# Interface mutations in a minibinder designed against a bacterial RNase H type-1 domain-containing protein

Target, a bacterial RNase H type-1 domain-containing protein (possibly a single domain of it): MHLNIFSDGASRGNPGHSSIGIVINNDLNQKVAEVSRYIGVGTNNQAEYTAVLTALKEAQKLKAASVTLYIDSELIARQLTGEYKVKNKPLQLFFTEVIKIMRTFRSFNVVHIERSRNSEADKLANKALDSFLKNKSV

Starting minibinder, 66 residues: QPEDEFTPSDIEFLRSFLKMLREEYEEKGLKSGKFEEMMERALKYLEENDADEFKEAALEIMDFLN

Modelled complex:
């Protein structure tokens, strides 16, 4: 089974309250899973990497044979392809685990897309942030 | 200047990350003294701001959960 995954991390401030949004589609373009989750305080890059890691763990739970990951961060896309190094120590942890998981798939591809093409993942991330902030004020 | 030192923001993020790992552990219904030892070590290294030892401890937890 091949999965097409869209992931996004959102942060209100850098660092700030952060969340993730993930959409997982099968090769018939049917949604098989989604994630909308508050993840605590972090930077934009920490949120983006948390979204990628979470998405790959979901793909393993779904028994995916192959994965295409779509993200709107050019930096992270280039880090995942080996073009750029990850120098930030906390992010190296996530990068190491992401690489380990991606090797468990028969094939794995990362595709950089424009932000406008990642709107559903962005909406899921913002839904989680909005829900957190509404409940916090109560 | 310590080149491997976590910032205060890094530490807060990594605490949230360890909480996420514990939630995964609990969701799986596991009970393991080994997991508790690994978590205790990870929290200790985070408190000591020992980035290299923390990374090794955190990777060990993730391997256990796989």
């Amino acid at each position: 089974m091949h999965l097409n995954i869209f992931s996004d991390g959102a942060s209100r401030g850098n660092p700030g309250h952060s969340s993730i949004g993930i959409v997982i589609n099968n090769d018939l373009n049917q949604k098989v899973a989604e994630v909308s989750r508050y993840i605590g305080v972090g930077t934009n890059n920490q949120a983006e990497y948390t979204a990628v890691l979470t998405a790959l763990k979901e793909a393993q739970k779904l028994k995916a044979a192959s994965v295409t990951l779509y993200i709107d961060s050019e930096l992270i896309a280039r880090q995942l392809t080996g073009e750029y190094k990850v120098k930030n120590k906390p992010l190296q942890l996530f990068f190491t685990e992401v690489i380990k998981i991606m090797r468990t798939f028969r094939s794995f591809n990362v595709v950089h897309i424009e932000r406008s093409r990642n709107s559903e993942a962005d909406k899921l991330a913002n839904k989680a942030l909005d829900s957190f902030l509404k409940n916090k004020s109560v | 200047q310590p080149e491997d030192e976590f910032t205060p923001s890094d530490i807060e993020f990594l605490r949230s990350f360890l909480k996420m790992l514990r939630e995964e552990y609990e969701e799986k219904g596991l009970k393991s003294g080994k997991f508790e030892e690994m978590m205790e070590r990870a929290l200790k290294y985070l408190e000591e701001n020992d980035a290299d030892e923390f990374k090794e401890a955190a990777l060990e937890i993730m391997d256990f959960l796989n």

The site on the target comprised a strand (Ile39 to Gly42), nearby loop residues such as Pro15, and helical surfaces running from Gln46 to Lys61 and from Lys89 to Lys100. The binder faced it mainly with helices 1 and 3. All structures and binding effects were obtained by computation, and none was measured. Each mutant was built from, and compared with, the best design up to that point, termed the reference. Mutations always refer to binder residues.

## 1. p.Ser16Asn

Set against the starting design, the p.Ser16Asn mutant was predicted to be a much stronger binder. In helix 1, Ser16 had only grazed target Ile39 and Gly40, whereas Asn16 formed a hydrogen bond to the Ile39 backbone. The longer amide side chain probably reached a polar group on the strand that serine could not. Elsewhere, binder Met20 settled against target Thr54 and Lys57, and binder Asp52 lost its salt bridge to target Lys89. The mutant became the reference.

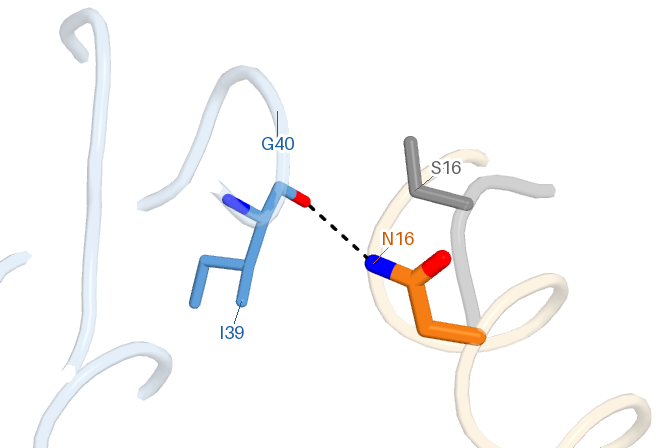
Close-up of p.Ser16Asn near Ile39 and Gly40, with the old side chain in gray, the new one in orange and target residues in blue. Each close-up shows one of several predicted models, with close polar atoms joined by dashes; the text follows the consensus of the predictions, so the two can differ.

## 2. p.Glu12Val

In essence, p.Glu12Val pushed predicted binding upward. Glu12, in helix 1, had lain against target Gly40 and Val41 and hydrogen-bonded to the Val41 backbone; Val12 kept only the Gly40 contact. Binder Ser9 exchanged its contacts with target Pro15 and Val41 for a hydrogen bond to Gln46, and binder Phe13 met target Tyr49. A compact, uncharged residue may have let the helix sit more favorably against the strand. The mutation was carried forward.

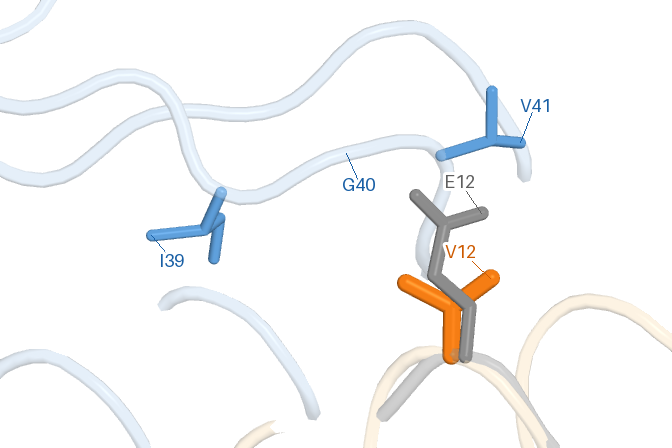
Close-up of p.Glu12Val with target Ile39, Gly40 and Val41.

## 3. p.Phe17Asn and p.Met20Trp

Together, p.Phe17Asn and p.Met20Trp made the binder engage the target far worse in the prediction, and the complex could not be modelled reliably. Both positions lie in helix 1. Phe17 had rested among target Leu53, Leu93, Phe94 and Glu97, and Met20 against Leu53, Thr54 and Lys57. Asparagine would be poorly suited to the largely hydrophobic patch, and tryptophan might crowd the adjacent helix, but this mutant could not separate the effects. Neither mutation was kept.

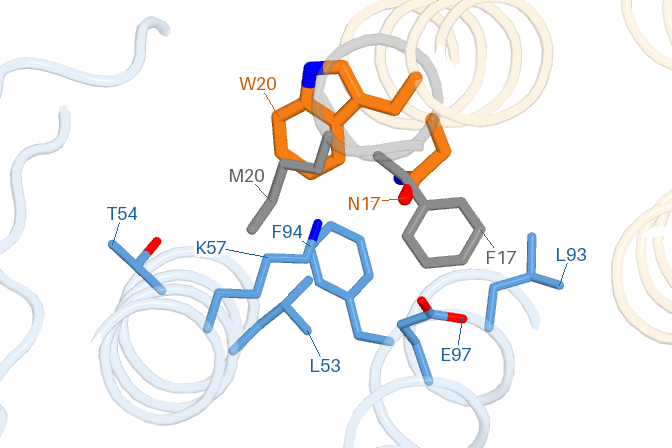
Close-up of p.Phe17Asn and p.Met20Trp with target Leu53, Thr54, Lys57, Leu93, Phe94 and Glu97.

## 4. p.Glu27Asp

According to the structural model, p.Glu27Asp left binding essentially unaffected. Glu27, further along helix 1, had lain against target Lys61 and formed a salt bridge with it. Aspartate retained the charge but, being shorter, made only marginal contact. This peripheral ion pair therefore appeared to contribute little. The reference was retained.

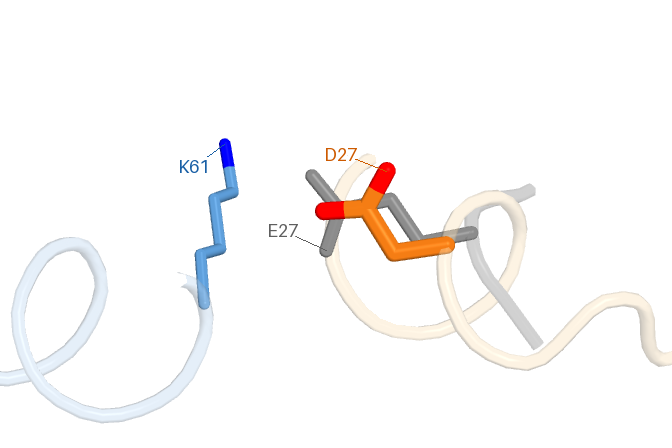
Close-up of p.Glu27Asp with target Lys61.

## 5. p.Phe17Val

The p.Phe17Val mutant showed sharply reduced predicted binding, and its placement on the target was uncertain. Here the aromatic ring that had met target Leu53, Leu93, Phe94 and Glu97 was replaced without any accompanying mutation. Since valine is also nonpolar, hydrophobicity alone seemed insufficient: the patch probably required the size and reach of phenylalanine. Loss of the ring could thus have sufficed to explain mutant 3, leaving the effect of Trp20 unresolved. Phe17 was retained.

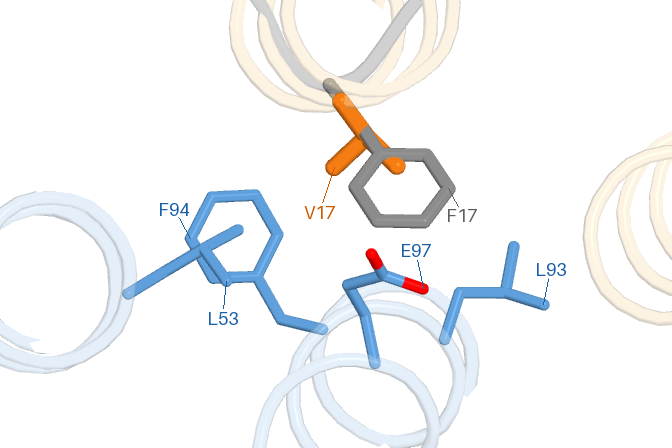
Close-up of p.Phe17Val with target Leu53, Leu93, Phe94 and Glu97.

## 6. p.Ser9Pro and p.Leu21Phe

In terms of predicted binding, the mutant combining p.Ser9Pro and p.Leu21Phe was severely impaired, with no dependable bound arrangement. Ser9, early in helix 1, had touched target Gly42 and hydrogen-bonded to Gln46, while Leu21, in the same helix, had only brushed target Glu97. Proline lacks the serine hydroxyl and constrains the backbone, and a larger ring at position 21 could have disturbed the binder's own packing. Either might have been responsible, and both were discarded.

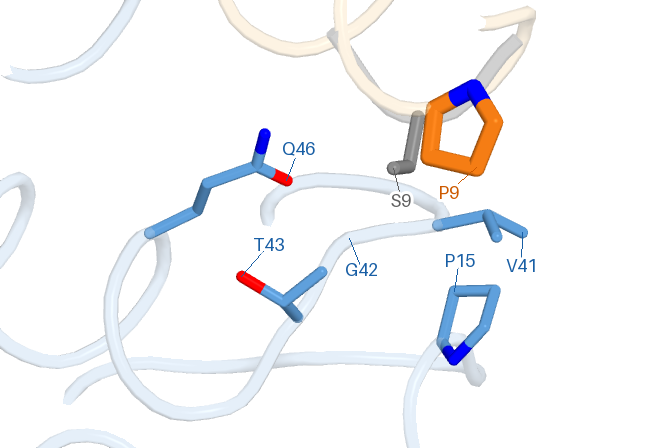
Close-up of p.Ser9Pro with target Pro15, Val41, Gly42, Thr43 and Gln46.

## 7. p.Asn16Met

Relative to the reference, the p.Asn16Met mutant was computed to be a much weaker binder. Met16 made nonpolar contact with target Ile39 and Thr50 but gave up the hydrogen bond to the Ile39 backbone. Binder Phe13 and Met20 also parted from target Tyr49 and Thr54, respectively, although binder Lys55 gained a hydrogen bond to target Gln92. Taken with the serine comparison, this suggested that position 16 needed a polar group able to reach the strand, and that added bulk was no substitute. Asn16 was retained.

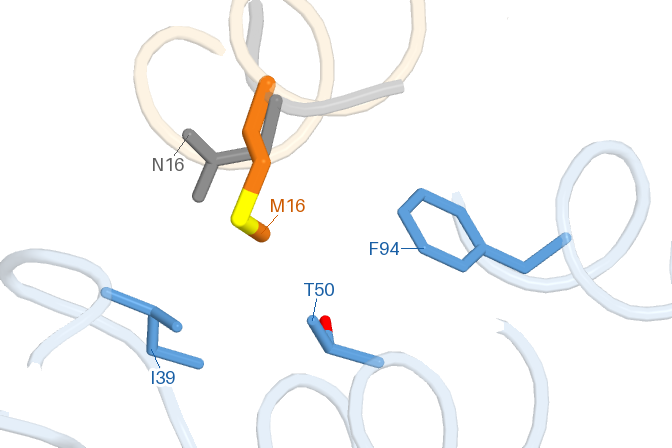
Close-up of p.Asn16Met with target Ile39, Thr50 and Phe94.

## 8. p.Phe13Thr and p.Met20Ile

Jointly, p.Phe13Thr and p.Met20Ile shifted predicted binding upward. In helix 1, Phe13 had contacted target Gln46, Tyr49, Pro90, Leu91 and Phe94. The smaller Thr13 stayed against Gln46 and Phe94 and added a hydrogen bond to Gln46. Ile20 kept the contacts that Met20 had made with target Leu53 and Lys57, but not that with Thr54.

The new hydrogen bond, or the lower flexibility of isoleucine, may have outweighed the lost packing. Neither mutation was examined alone, so the gain belonged to the pair, and both entered the reference.

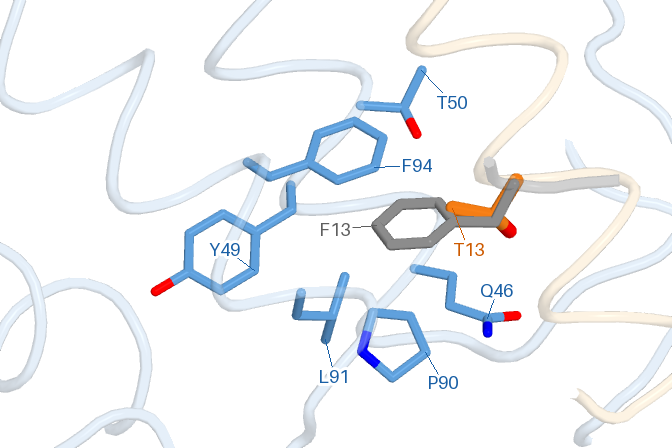
Close-up of p.Phe13Thr with target Gln46, Tyr49, Thr50, Pro90, Leu91 and Phe94.

## 9. p.Gln1Asp

With p.Gln1Asp, the binder was expected to bind the target no differently. Neither glutamine nor aspartate made a persistent target contact from the tip of the N-terminal loop, so the added negative charge presumably had no partner. The mutation was not adopted.

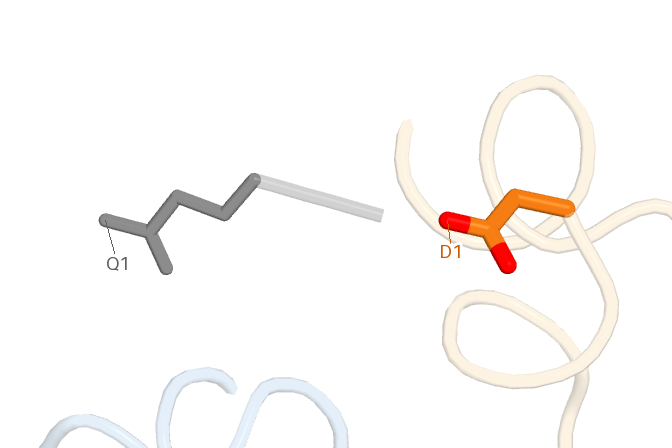
Close-up of p.Gln1Asp, with the old binder superposed on the new pose and no target residue near enough to be drawn.

## 10. p.Glu24Ala

The model indicated that p.Glu24Ala had no appreciable effect on binding. Glu24, in helix 1, had formed a salt bridge with target Lys57 while lying close to the like charge of target Glu97. Ala24 simply rested against Lys57. Removing an attraction and a repulsion together may have produced offsetting effects, or both may have been weak. The reference was unchanged.

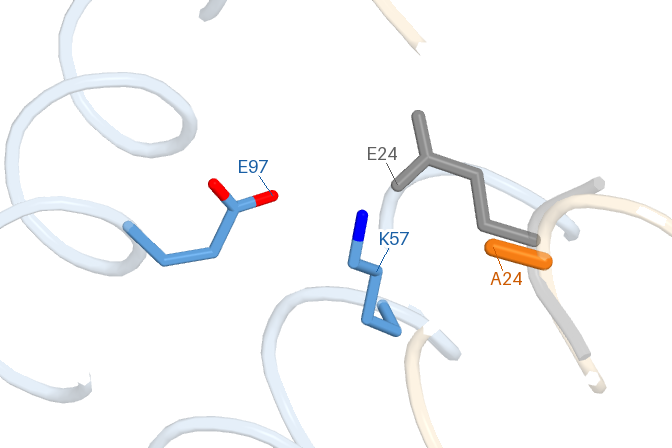
Close-up of p.Glu24Ala with target Lys57 and Glu97.

## 11. p.Asp10Glu

The p.Asp10Glu mutant displayed reduced binding in the prediction. Both residues contacted target Pro90 from helix 1, but the longer glutamate hydrogen-bonded to target Asn88 instead of Gln46. A salt bridge gained between binder Asp63 and target Lys100 did not compensate. As the charge was conserved, the result suggested that side-chain length mattered, with aspartate better placed to engage Gln46. Asp10 was retained.

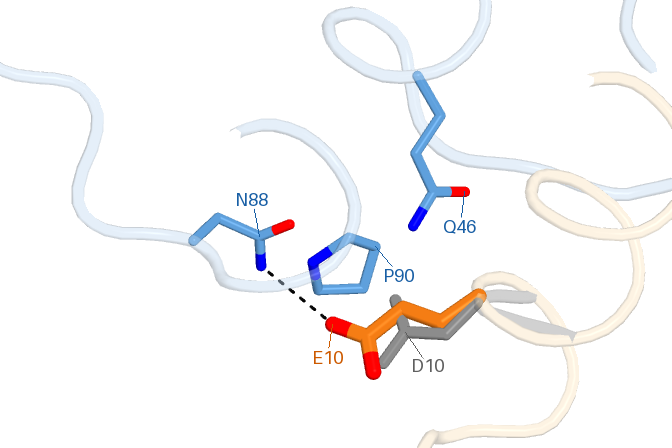
Close-up of p.Asp10Glu with target Gln46, Asn88 and Pro90.

## 12. p.Glu3Trp

As for modelled binding, the p.Glu3Trp mutant was improved. Glu3, in the N-terminal loop, had scarcely reached target Lys89, whereas Trp3 lay across Lys89, Pro90 and Leu93. The backbone of binder Pro2 also gained a hydrogen bond to Lys89, while binder Ala58 lost its packing against Leu93. The broad indole ring probably covered nonpolar surface, including the aliphatic part of the lysine, and helped to anchor the loop. The mutant became the reference.

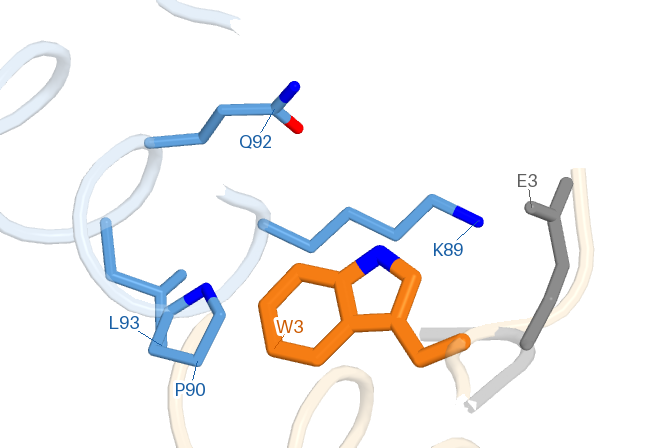
Close-up of p.Glu3Trp with target Lys89, Pro90, Gln92 and Leu93.

## 13. p.Phe6Val and p.Val12Leu

Compared with the reference, the mutant carrying p.Phe6Val and p.Val12Leu was predicted to be a far weaker binder. In the N-terminal loop, Phe6 had rested on target Pro90, but Val6 found no lasting partner. In helix 1, Leu12 contacted target Pro15, Val41 and Gly42 in place of Gly40. Binder Ser9 left target Gly42, and both Ser9 and Asp10 lost their hydrogen bonds to target Gln46. Loss of the ring, displacement by the longer leucine, or both may have unseated the start of the helix. Neither mutation was kept.

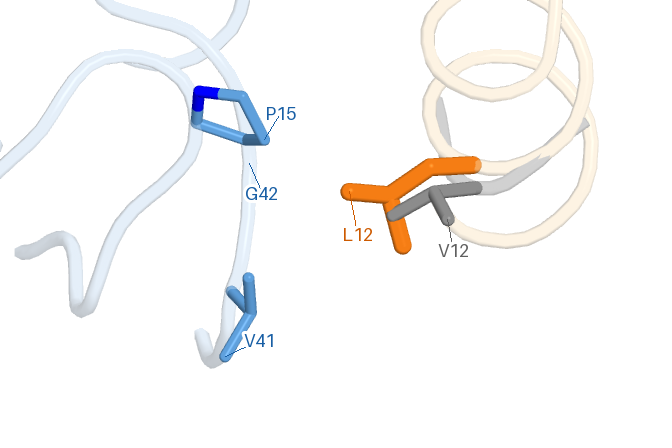
Close-up of p.Val12Leu with target Pro15, Val41 and Gly42, with the old binder superposed on the new pose.

## 14. p.Pro2Leu

Overall, p.Pro2Leu moved predicted binding in neither direction. This loop position hydrogen-bonded to target Lys89 through its backbone both before and after mutation, which probably explained its tolerance of a different side chain. A new hydrogen bond from the backbone of binder Met62 to target Lys100 brought no evident benefit. Pro2 was retained.

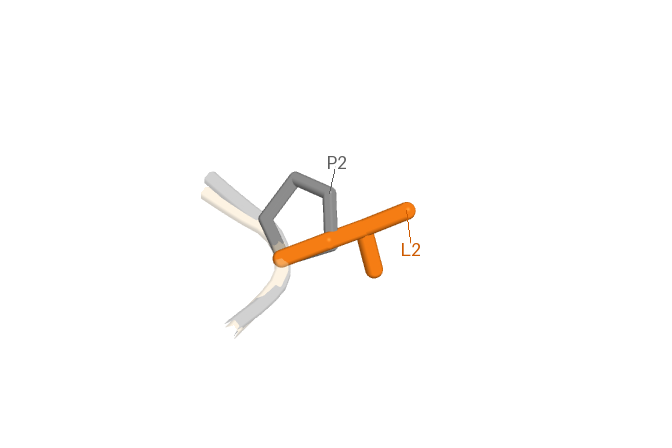
Close-up of p.Pro2Leu, with no target residue near enough to be drawn.

## 15. p.Ala58Trp

The p.Ala58Trp mutation was predicted to make the binder bind far worse, and no trustworthy model of the complex emerged. Ala58, in helix 3, had been in only slight contact with target Leu93. That did not necessarily imply free space: binder Trp3, Phe17 and Leu59 already surrounded this leucine, and a further large ring may have clashed at the interface or within the binder. The mutation was discarded.

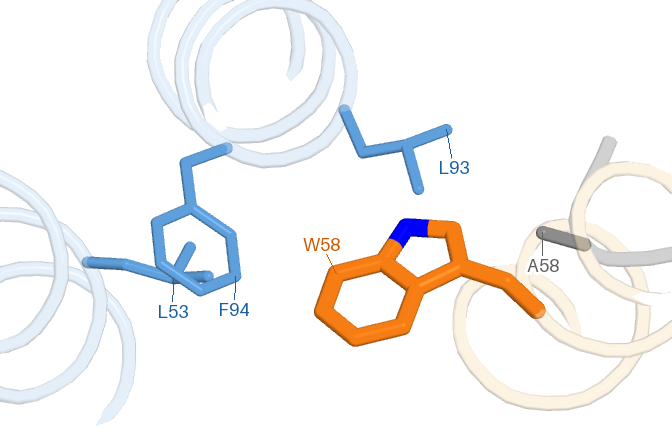
Close-up of p.Ala58Trp with target Leu53, Leu93 and Phe94.

## 16. p.Leu14Ile

In the structural model, p.Leu14Ile greatly decreased binding. Both leucine and isoleucine contacted target Pro90 from helix 1, so the contacts did not explain the result. Branching closer to the backbone might have altered the local fit, but this remained conjecture. Leu14 was retained.

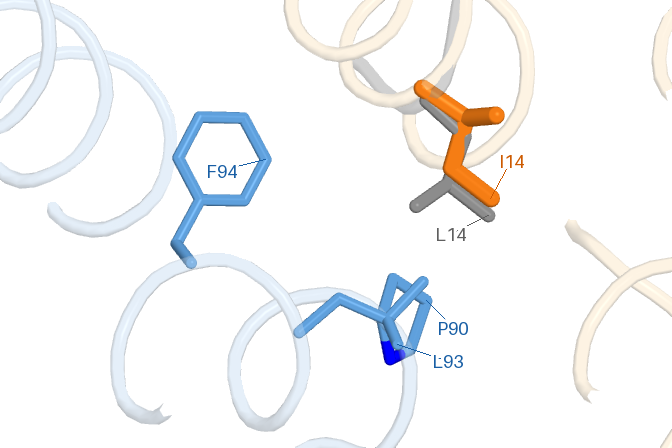
Close-up of p.Leu14Ile with target Pro90, Leu93 and Phe94.

## Best design and requirements of the target

The best design was mutant 12, which carried p.Glu3Trp, p.Glu12Val, p.Phe13Thr, p.Ser16Asn and p.Met20Ile. Its interface was modelled with confidence, and it was predicted to bind far better than the starting design.

Sequence of the best design: QPWDEFTPSDIVTLRNFLKILREEYEEKGLKSGKFEEMMERALKYLEENDADEFKEAALEIMDFLN

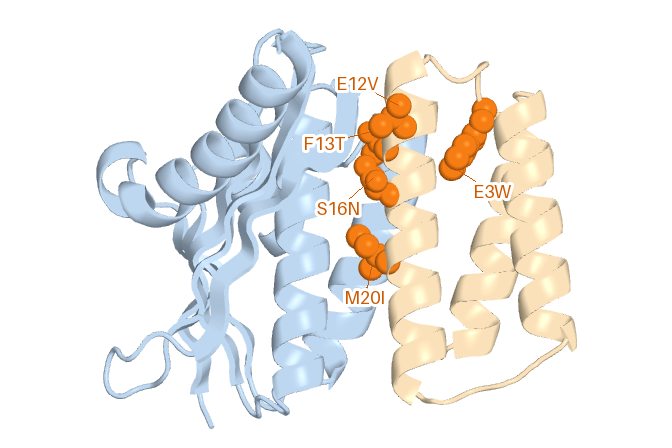
The final complex, with the target in pale blue, the binder in pale orange and side chains that differ from the starting design as orange spheres.

The predictions favored closely fitted nonpolar coverage of target Leu53, Pro90, Leu93 and Phe94. This called for a large aromatic residue at binder position 17, leucine at 14 and tryptophan at 3, supported by Phe6 and Ile20 and, from helix 3, by Phe54 and Leu59.

Beside that patch, they favored polar side chains of suitable length: Asn16 for the backbone of target Ile39, and Asp10, accompanied by Ser9 and Thr13, for target Gln46. Compact Val12 suited the strand at Gly40. The benefit of Thr13 and Ile20 was seen only in combination, and the side chains at binder positions 1, 2, 24 and 27 mattered little in the substitutions examined.

The predictions argued against shrinking Phe17, replacing Asn16 with a nonpolar residue and adding bulk at position 58, as well as against the paired mutations at positions 9 and 21 and at 6 and 12. Even the conservative exchanges of Asp10 for glutamate and Leu14 for isoleucine were disfavored, suggesting that near target Gln46 and Pro90 a binder needed the appropriate shape as well as the appropriate chemistry.